Shaping a minibinder against a Thiomicrorhabdus indica phosphatase

How can a small helical protein hold a surface that mixes acidic and basic side chains, exposed backbone and a little hydrophobic area? That is the problem posed by this protein-tyrosine phosphatase family protein from Thiomicrorhabdus indica. All structures and binding effects here are model predictions, not experimental findings.

Target sequence: MTTQIYPICSIGKGKIAIMPKPDSDNLAQAMDDYSKEGISHIVSLLRAQEVEALQLQQEASFAAEEGIEFISFPIKDMDVPDRKAFEAFMDEHLPIILNGAYYSFHCHGGRGRAGTLAISVMVKSGYKLTDAVNLASEKRSDQVPVCDLQREFLQSL

Starting 66-residue binder: NKEIEELIEDIVTRGKVLKRLAKIVEYAYKNGDPKKIIIRQVRTVARRAKRIRRLLRRLLELLEQQ

Predicted starting complex, target first:
């Protein structure tokens, strides 16, 4: 089974990607594939209820076995992060990306919530919003982000 | 041998990633990041080094069987 990863761009010395949730029946293989791609950090935007429903409770432990840092930053589907939580996230993580880390963001499908966070990283690193949206959508081969609430959030950065 | 060639490529790729992650540790230390964060980063590098060591053992096994 081919693991799907959508590399977006370099951010300073690092990189970002978006992706759909990993296949819960093949977590070891998914993490091996992510590790070979050079992904150093996975950010899951799934809420706890989604993690349970998708049987991804072991995602963090499989990531750790491959030397991938796992970060939970839950966001309701079709929604945006709380602004204070978002700023804290960026204060901690953007410098790590700028210094060479390869972050991949996932939700269920790898478009809405994942796209919003990836584009946010791009904007915070200096991209014009329109350029960031166009590049992310090109790399995903689909519209990113997926709803007006997400577009409005991105416009407010 | 295709298996040997793929294994060598895998080891090389993982080595490039290991170097990049070690540089992140260096930057974090020079930047004065909290020790807790640096220790976590070092443990991550150590896990990747463990994987590379295991792949090297496998490579030796295959070469010695030839």

Each mutant is built on and compared with the working design, the best so far. Mutations always belong to the binder.

Q: I24, in binder helix 1, rests on target G100 and A101. How would you describe the impact of I24L on binding?

A: Negligible, the model predicts. Leucine keeps those contacts and adds target N99, suggesting either isomer fits. I24 stays.

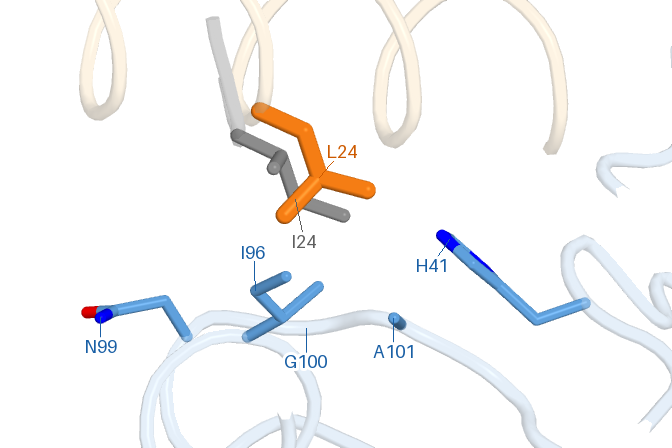
I24L near target N99, G100 and A101, with the old side chain gray, the new one orange and target residues blue. Here and below, any dashes link polar atoms that lie close in one sampled model; only those that persist from model to model count as bonds in the text.

Q: R51, in helix 2, forms salt bridges with target D32 and E66. Is binding lower or higher after R51D together with I24V, beside target G100 and A101?

A: Lower, by prediction. No reliable bound structure emerges, and the pair is dropped. Aspartate facing acids plausibly repels them, though valine's share is unknown.

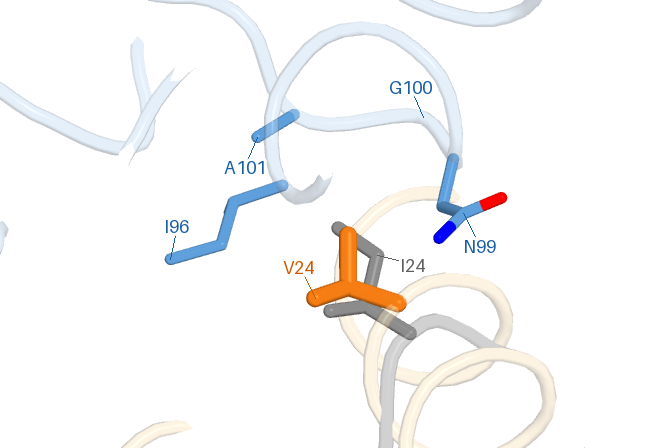
I24V near target G100 and A101.

Q: L21 in helix 1 lies against target S40, and Q41 in helix 2 grazes target I96. Does L21G with Q41A send binding up, down or flat?

A: Down, in the model, which cannot place this mutant confidently. Glycine may remove packing and loosen the helix, but neither mutation is tested alone. Neither is kept.

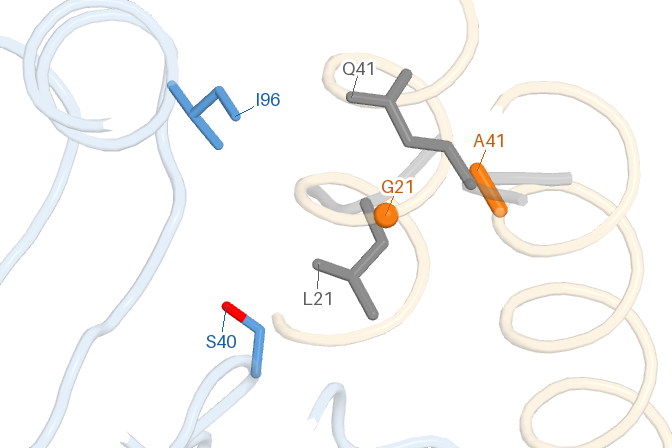
L21G and Q41A with target S40 and I96.

Q: D10 in helix 1 brushes target K36. R48 in helix 2 hydrogen-bonds to the backbone of target I39 and G67. Should I expect D10N with R48V to bind better or worse?

A: Worse is the prediction, with no dependable pose, so both are discarded. Valine's side chain cannot donate hydrogen bonds, a possible cause.

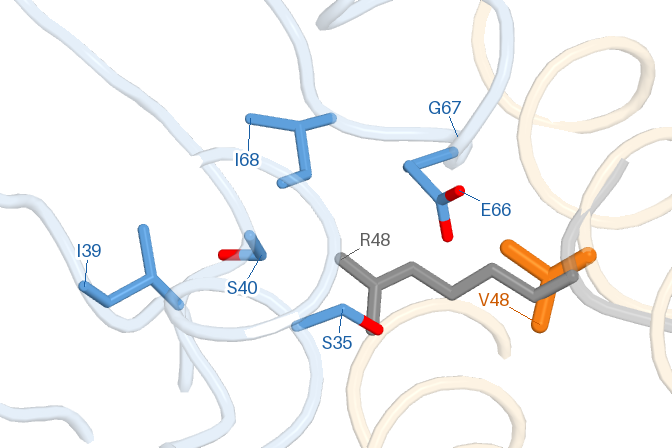
R48V near target I39 and G67.

Q: Could D10S with R48H, replacing those same partners of target K36, I39 and G67, weaken the interaction?

A: Yes, it is predicted to. The binding mode is uncertain and the working design stands. Histidine can donate hydrogen bonds but may lack the reach.

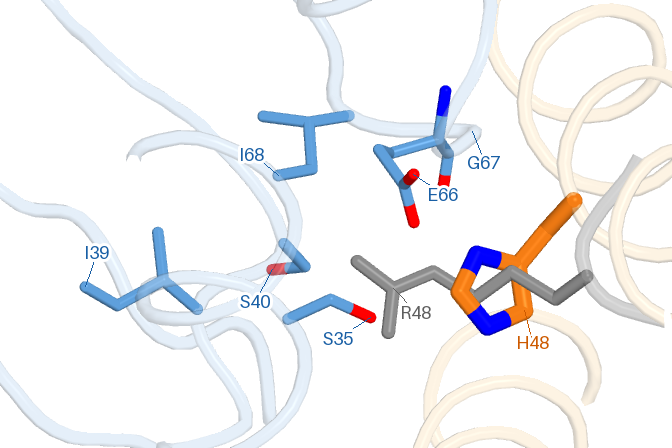
R48H near target I39 and G67.

Q: R14 in helix 1 pairs with target D32 and E66, hydrogen-bonds to S35 and sits near the like-charged K36. What impact does R14H have?

A: Negative, most likely: the model finds no convincing complex. Shorter and mostly neutral, histidine probably cannot sustain the salt bridges. R14 stays.

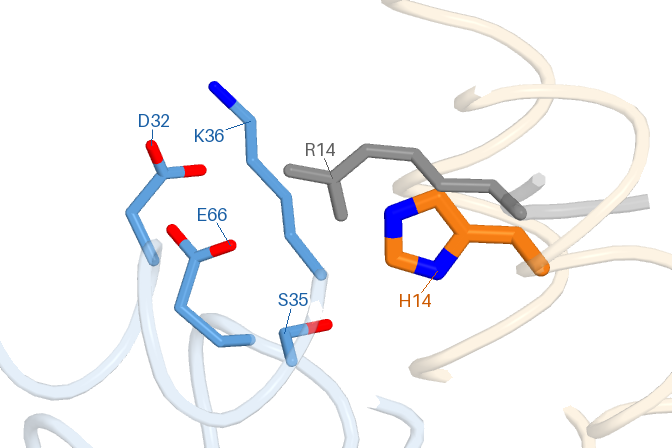
R14H with target D32, S35, K36 and E66.

Q: R40 in helix 2 forms a salt bridge with target E69, while R48 holds the target backbone. Is binding lower or higher after R40S with R48Y?

A: Predicted binding is lower, without a trustworthy pose, and both arginines stay. Every mutant replacing R48 so far has lost ground, hinting that it matters, although each carries another mutation.

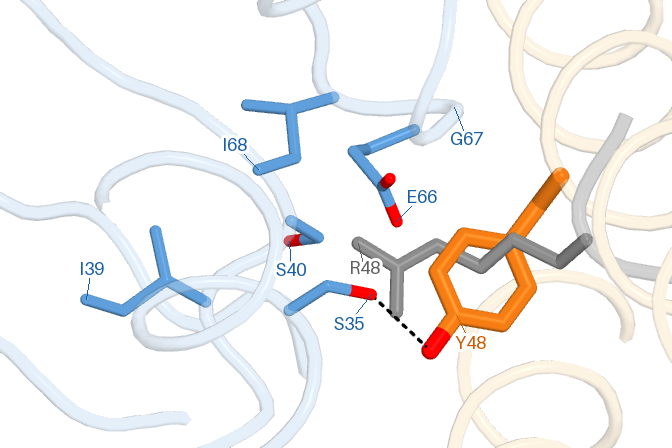
R48Y near target I39 and G67.

Q: L21 touches target S40, and I24 touches target G100 and A101. Up, down or flat for L21Y with I24T?

A: Down, the model says, and the pair is set aside. With no settled structure, crowding by tyrosine or threonine's polarity can only be guessed at.

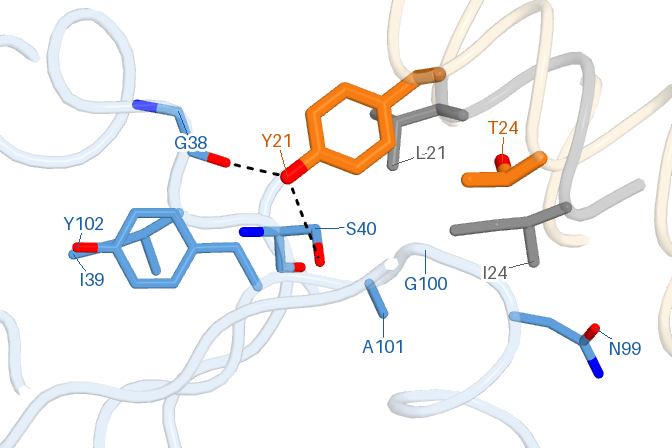
L21Y and I24T with target S40, G100 and A101.

Q: D33, in the loop between the binder's helices, has no lasting target contact. If I order D33L, should it bind better or worse?

A: Far better, by prediction. Leucine only grazes target I96, while binder I37 gains packing on target E92. These modest contacts hardly explain the size of the gain; removing a negative charge near a hydrophobic and acidic patch may contribute. D33L is carried forward.

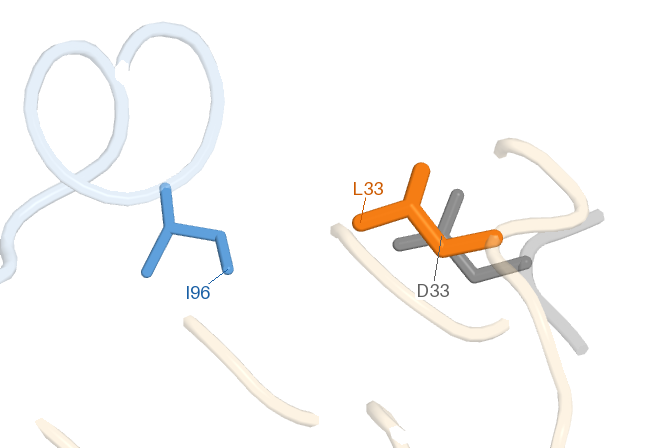
D33L near target I96.

Q: A28 in helix 1 makes no persistent contact, and R51 bridges to target D32 and E66. Could A28M with R51K weaken binding?

A: Unlikely; it is expected to strengthen it. Methionine reaches target I96 and lysine keeps the salt bridges, though binder I37 leaves target E92. Added hydrophobic packing is a plausible reason, but is not isolated. Both are kept.

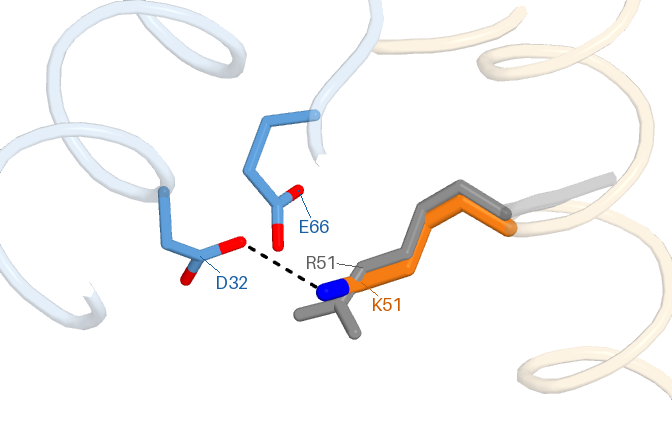
R51K with target D32 and E66.

Q: I24 meets target G100 and A101, Y27 in helix 1 meets N99, and helix 2's R40 and R47 pair with target E69 and E65. What is the combined impact of I24V, Y27H, R40N and R47Y?

A: Negligible, as modelled. Valine keeps target G100, histidine touches K13 and N99, asparagine grazes E69, and tyrosine lies on G67. Binder M28 leaves target I96, but new bonds from binder R14 to target E66 and binder N31 to target N99 may offset the losses. None is adopted.

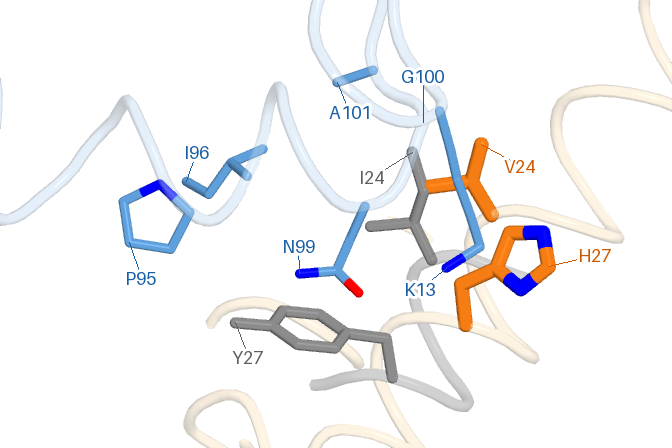
I24V and Y27H with target K13, N99 and G100.

Q: I24 still sits on target G100 and A101, and T44 in helix 2 on target G67. Is binding lower or higher after I24L with T44F?

A: Higher, the model predicts. Leucine contacts target I96, N99 and A101, while phenylalanine spreads over A64, G67, I68 and E69. Since I24L alone was neutral on an earlier design, the ring probably contributes more, covering the surface that glycine leaves open. Both are retained.

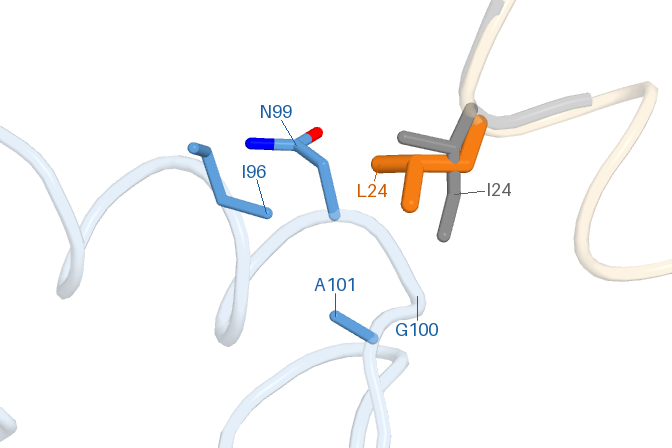
I24L with target I96, N99, G100 and A101.

Q: Y27 packs against target N99 and hydrogen-bonds to it. Does Y27N move binding up, down or flat?

A: Up, by prediction. Asparagine bonds to the backbone of target N99, and binder N31 also gains a hydrogen bond to that residue. The short amide may allow a better polar fit, despite contacts lost at binder R20, L21 and L24. Y27N joins the working design.

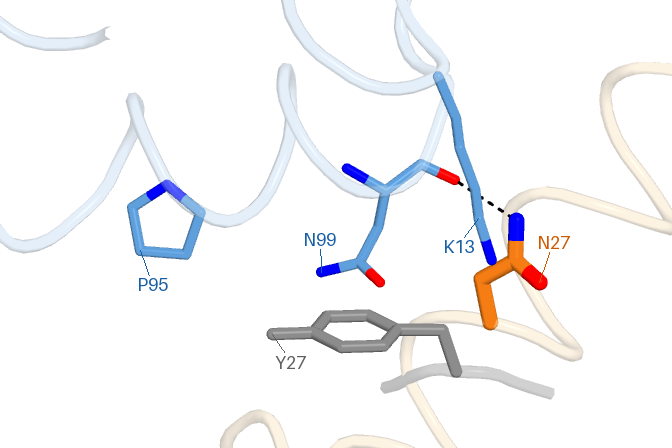
Y27N with target K13, P95 and N99.

Q: R47 forms a salt bridge with target E65 and packs on G67. Would R47A bind better or worse?

A: Neither; predicted binding is about the same. Alanine only skims target A64 and G67, so the bridge seems dispensable, perhaps because water competes for it. R47 stays.

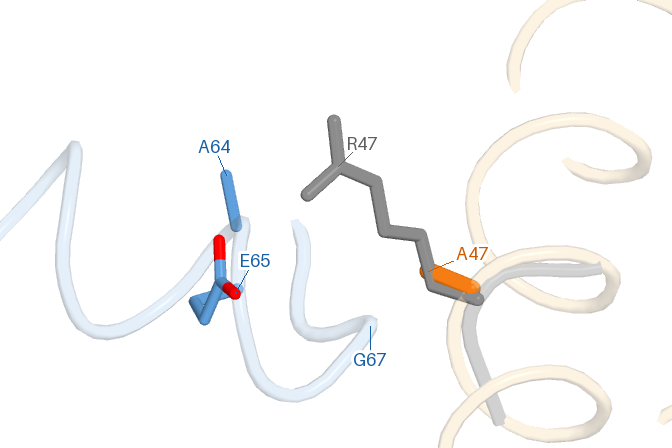
R47A with target A64, E65 and G67.

Q: R20 in helix 1 grazes target G38, R47 pairs with target E65, R48 bonds to target S35, I39 and G67, and K51 pairs with target D32 and E66. Could R20F, R47V, R48K and K51S together weaken binding?

A: Yes, the model expects so. Phenylalanine finds no steady partner, valine packs on target E65 and G67, and serine loses the salt bridges. Lysine keeps target S35 but trades the earlier backbone bonds for one to E66. Lost charge and hydrogen bonding may both matter. The set is rejected.

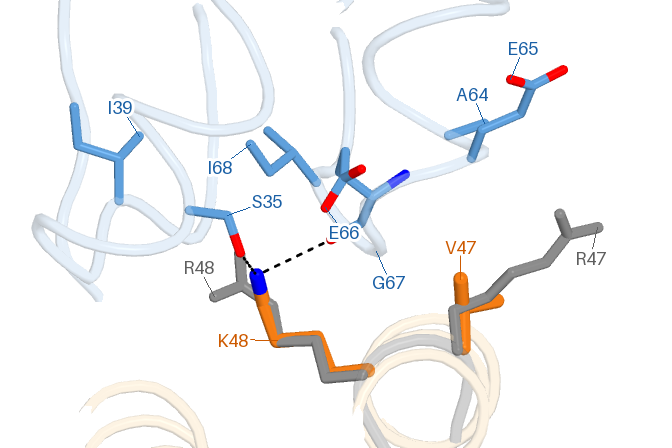
R48K and R47V with target S35, I39, E65, E66 and G67.

Q: R20 grazes target G38, L24 covers target N99 through A101, N27 bonds to target N99, and M28 packs on target I96 and N99. What impact do R20Q, L24F, N27D and M28A have together?

A: Negative, in the prediction. Glutamine has no stable contact, phenylalanine adds target I96, aspartate turns to target K13, and alanine loses I96. Binder L33 also leaves target P95. The new salt bridge seemingly cannot repay the lost packing and backbone bond. Nothing carries forward.

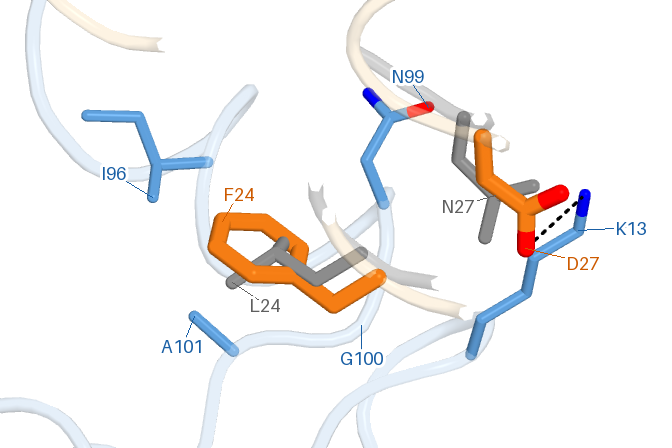
L24F and N27D with target K13, I96 and N99.

Q: D10 now forms a salt bridge with target K36, and M28 lies on target I96 and N99. Is binding lower or higher after D10M with M28F?

A: Far lower, as computed. Methionine at 10 loses target K36. Phenylalanine keeps its predecessor's partners, but binder R14, V17 and L24 lose packing. The rigid ring may displace helix 1, though the mutations cannot be separated. Both are dropped.

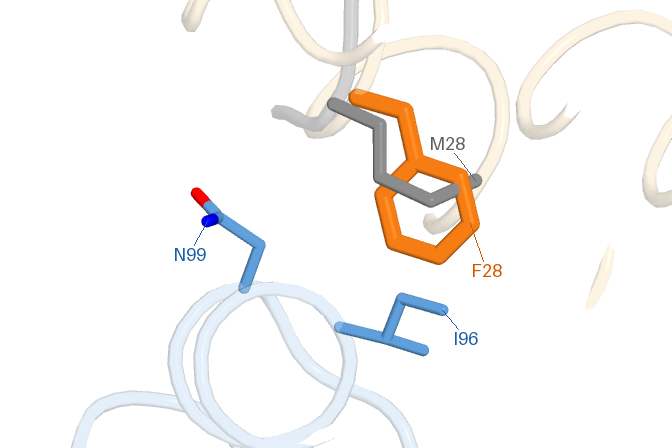
M28F with target I96 and N99.

Q: In helix 1, D10 pairs with target K36, R14 pairs with target D32 beside K36, L21 grazes target S40, and K23 has no steady contact. Up, down or flat for D10S, R14K, L21H and K23E?

A: Up, the model predicts. Lysine bridges to both target D32 and E66, serine and histidine touch only lightly, and glutamate makes no regular contact. Binder V17, L24 and Q41 gain contacts, while R47 and R48 lose some. Better charge pairing may help, but no mutation earns sole credit. The bridge to target K36 appears expendable. All four are kept.

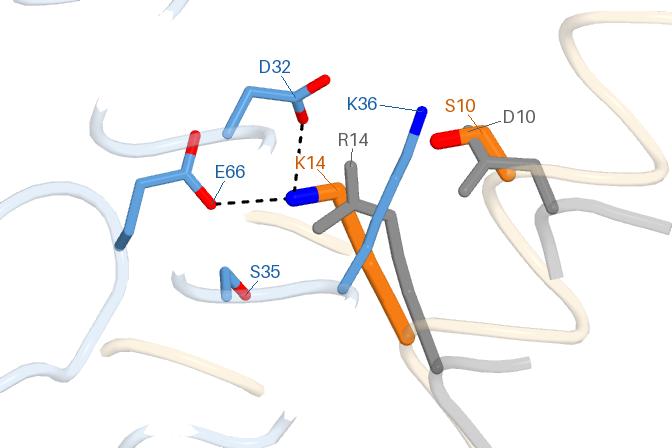
R14K and D10S with target D32, S35, K36 and E66.

This last working design is the best overall, predicted to bind far better than the start through a confidently modelled interface. It carries D10S, R14K, L21H, K23E, I24L, Y27N, A28M, D33L, T44F and R51K.

Final sequence: NKEIEELIESIVTKGKVLKRHAELVENMYKNGLPKKIIIRQVRFVARRAKKIRRLLRRLLELLEQQ

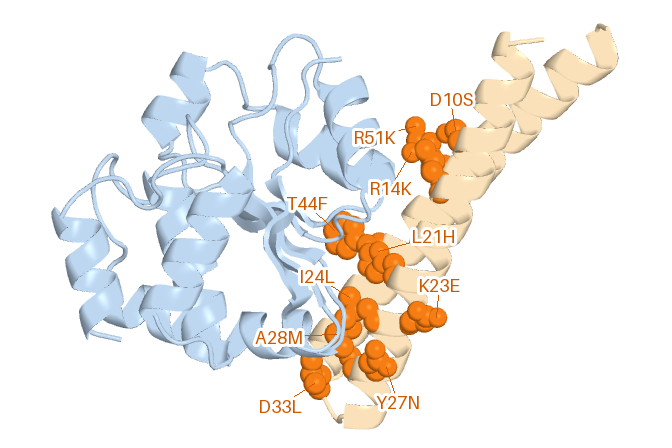
The final complex, with the target pale blue, the binder pale orange and side chains changed from the start as orange spheres.

What does this target want? The predictions favor long, positive side chains at binder positions 14 and 51, facing target D32 and E66, and arginine at 48 for target S35 and the nearby backbone. They favor hydrophobic residues at 24, 28 and 33 around target I96, phenylalanine at 44 over target G67, and asparagine at 27, alongside N31, for target N99. Binder R40 pairs with target E69 and E92, although its necessity is unproven, and position 47 tolerates alanine.

They argue against histidine at 14 and aspartate at 33. On the less certain evidence of combined mutations, they also discourage replacing R48, removing the positive charge at 51, and putting phenylalanine at 28.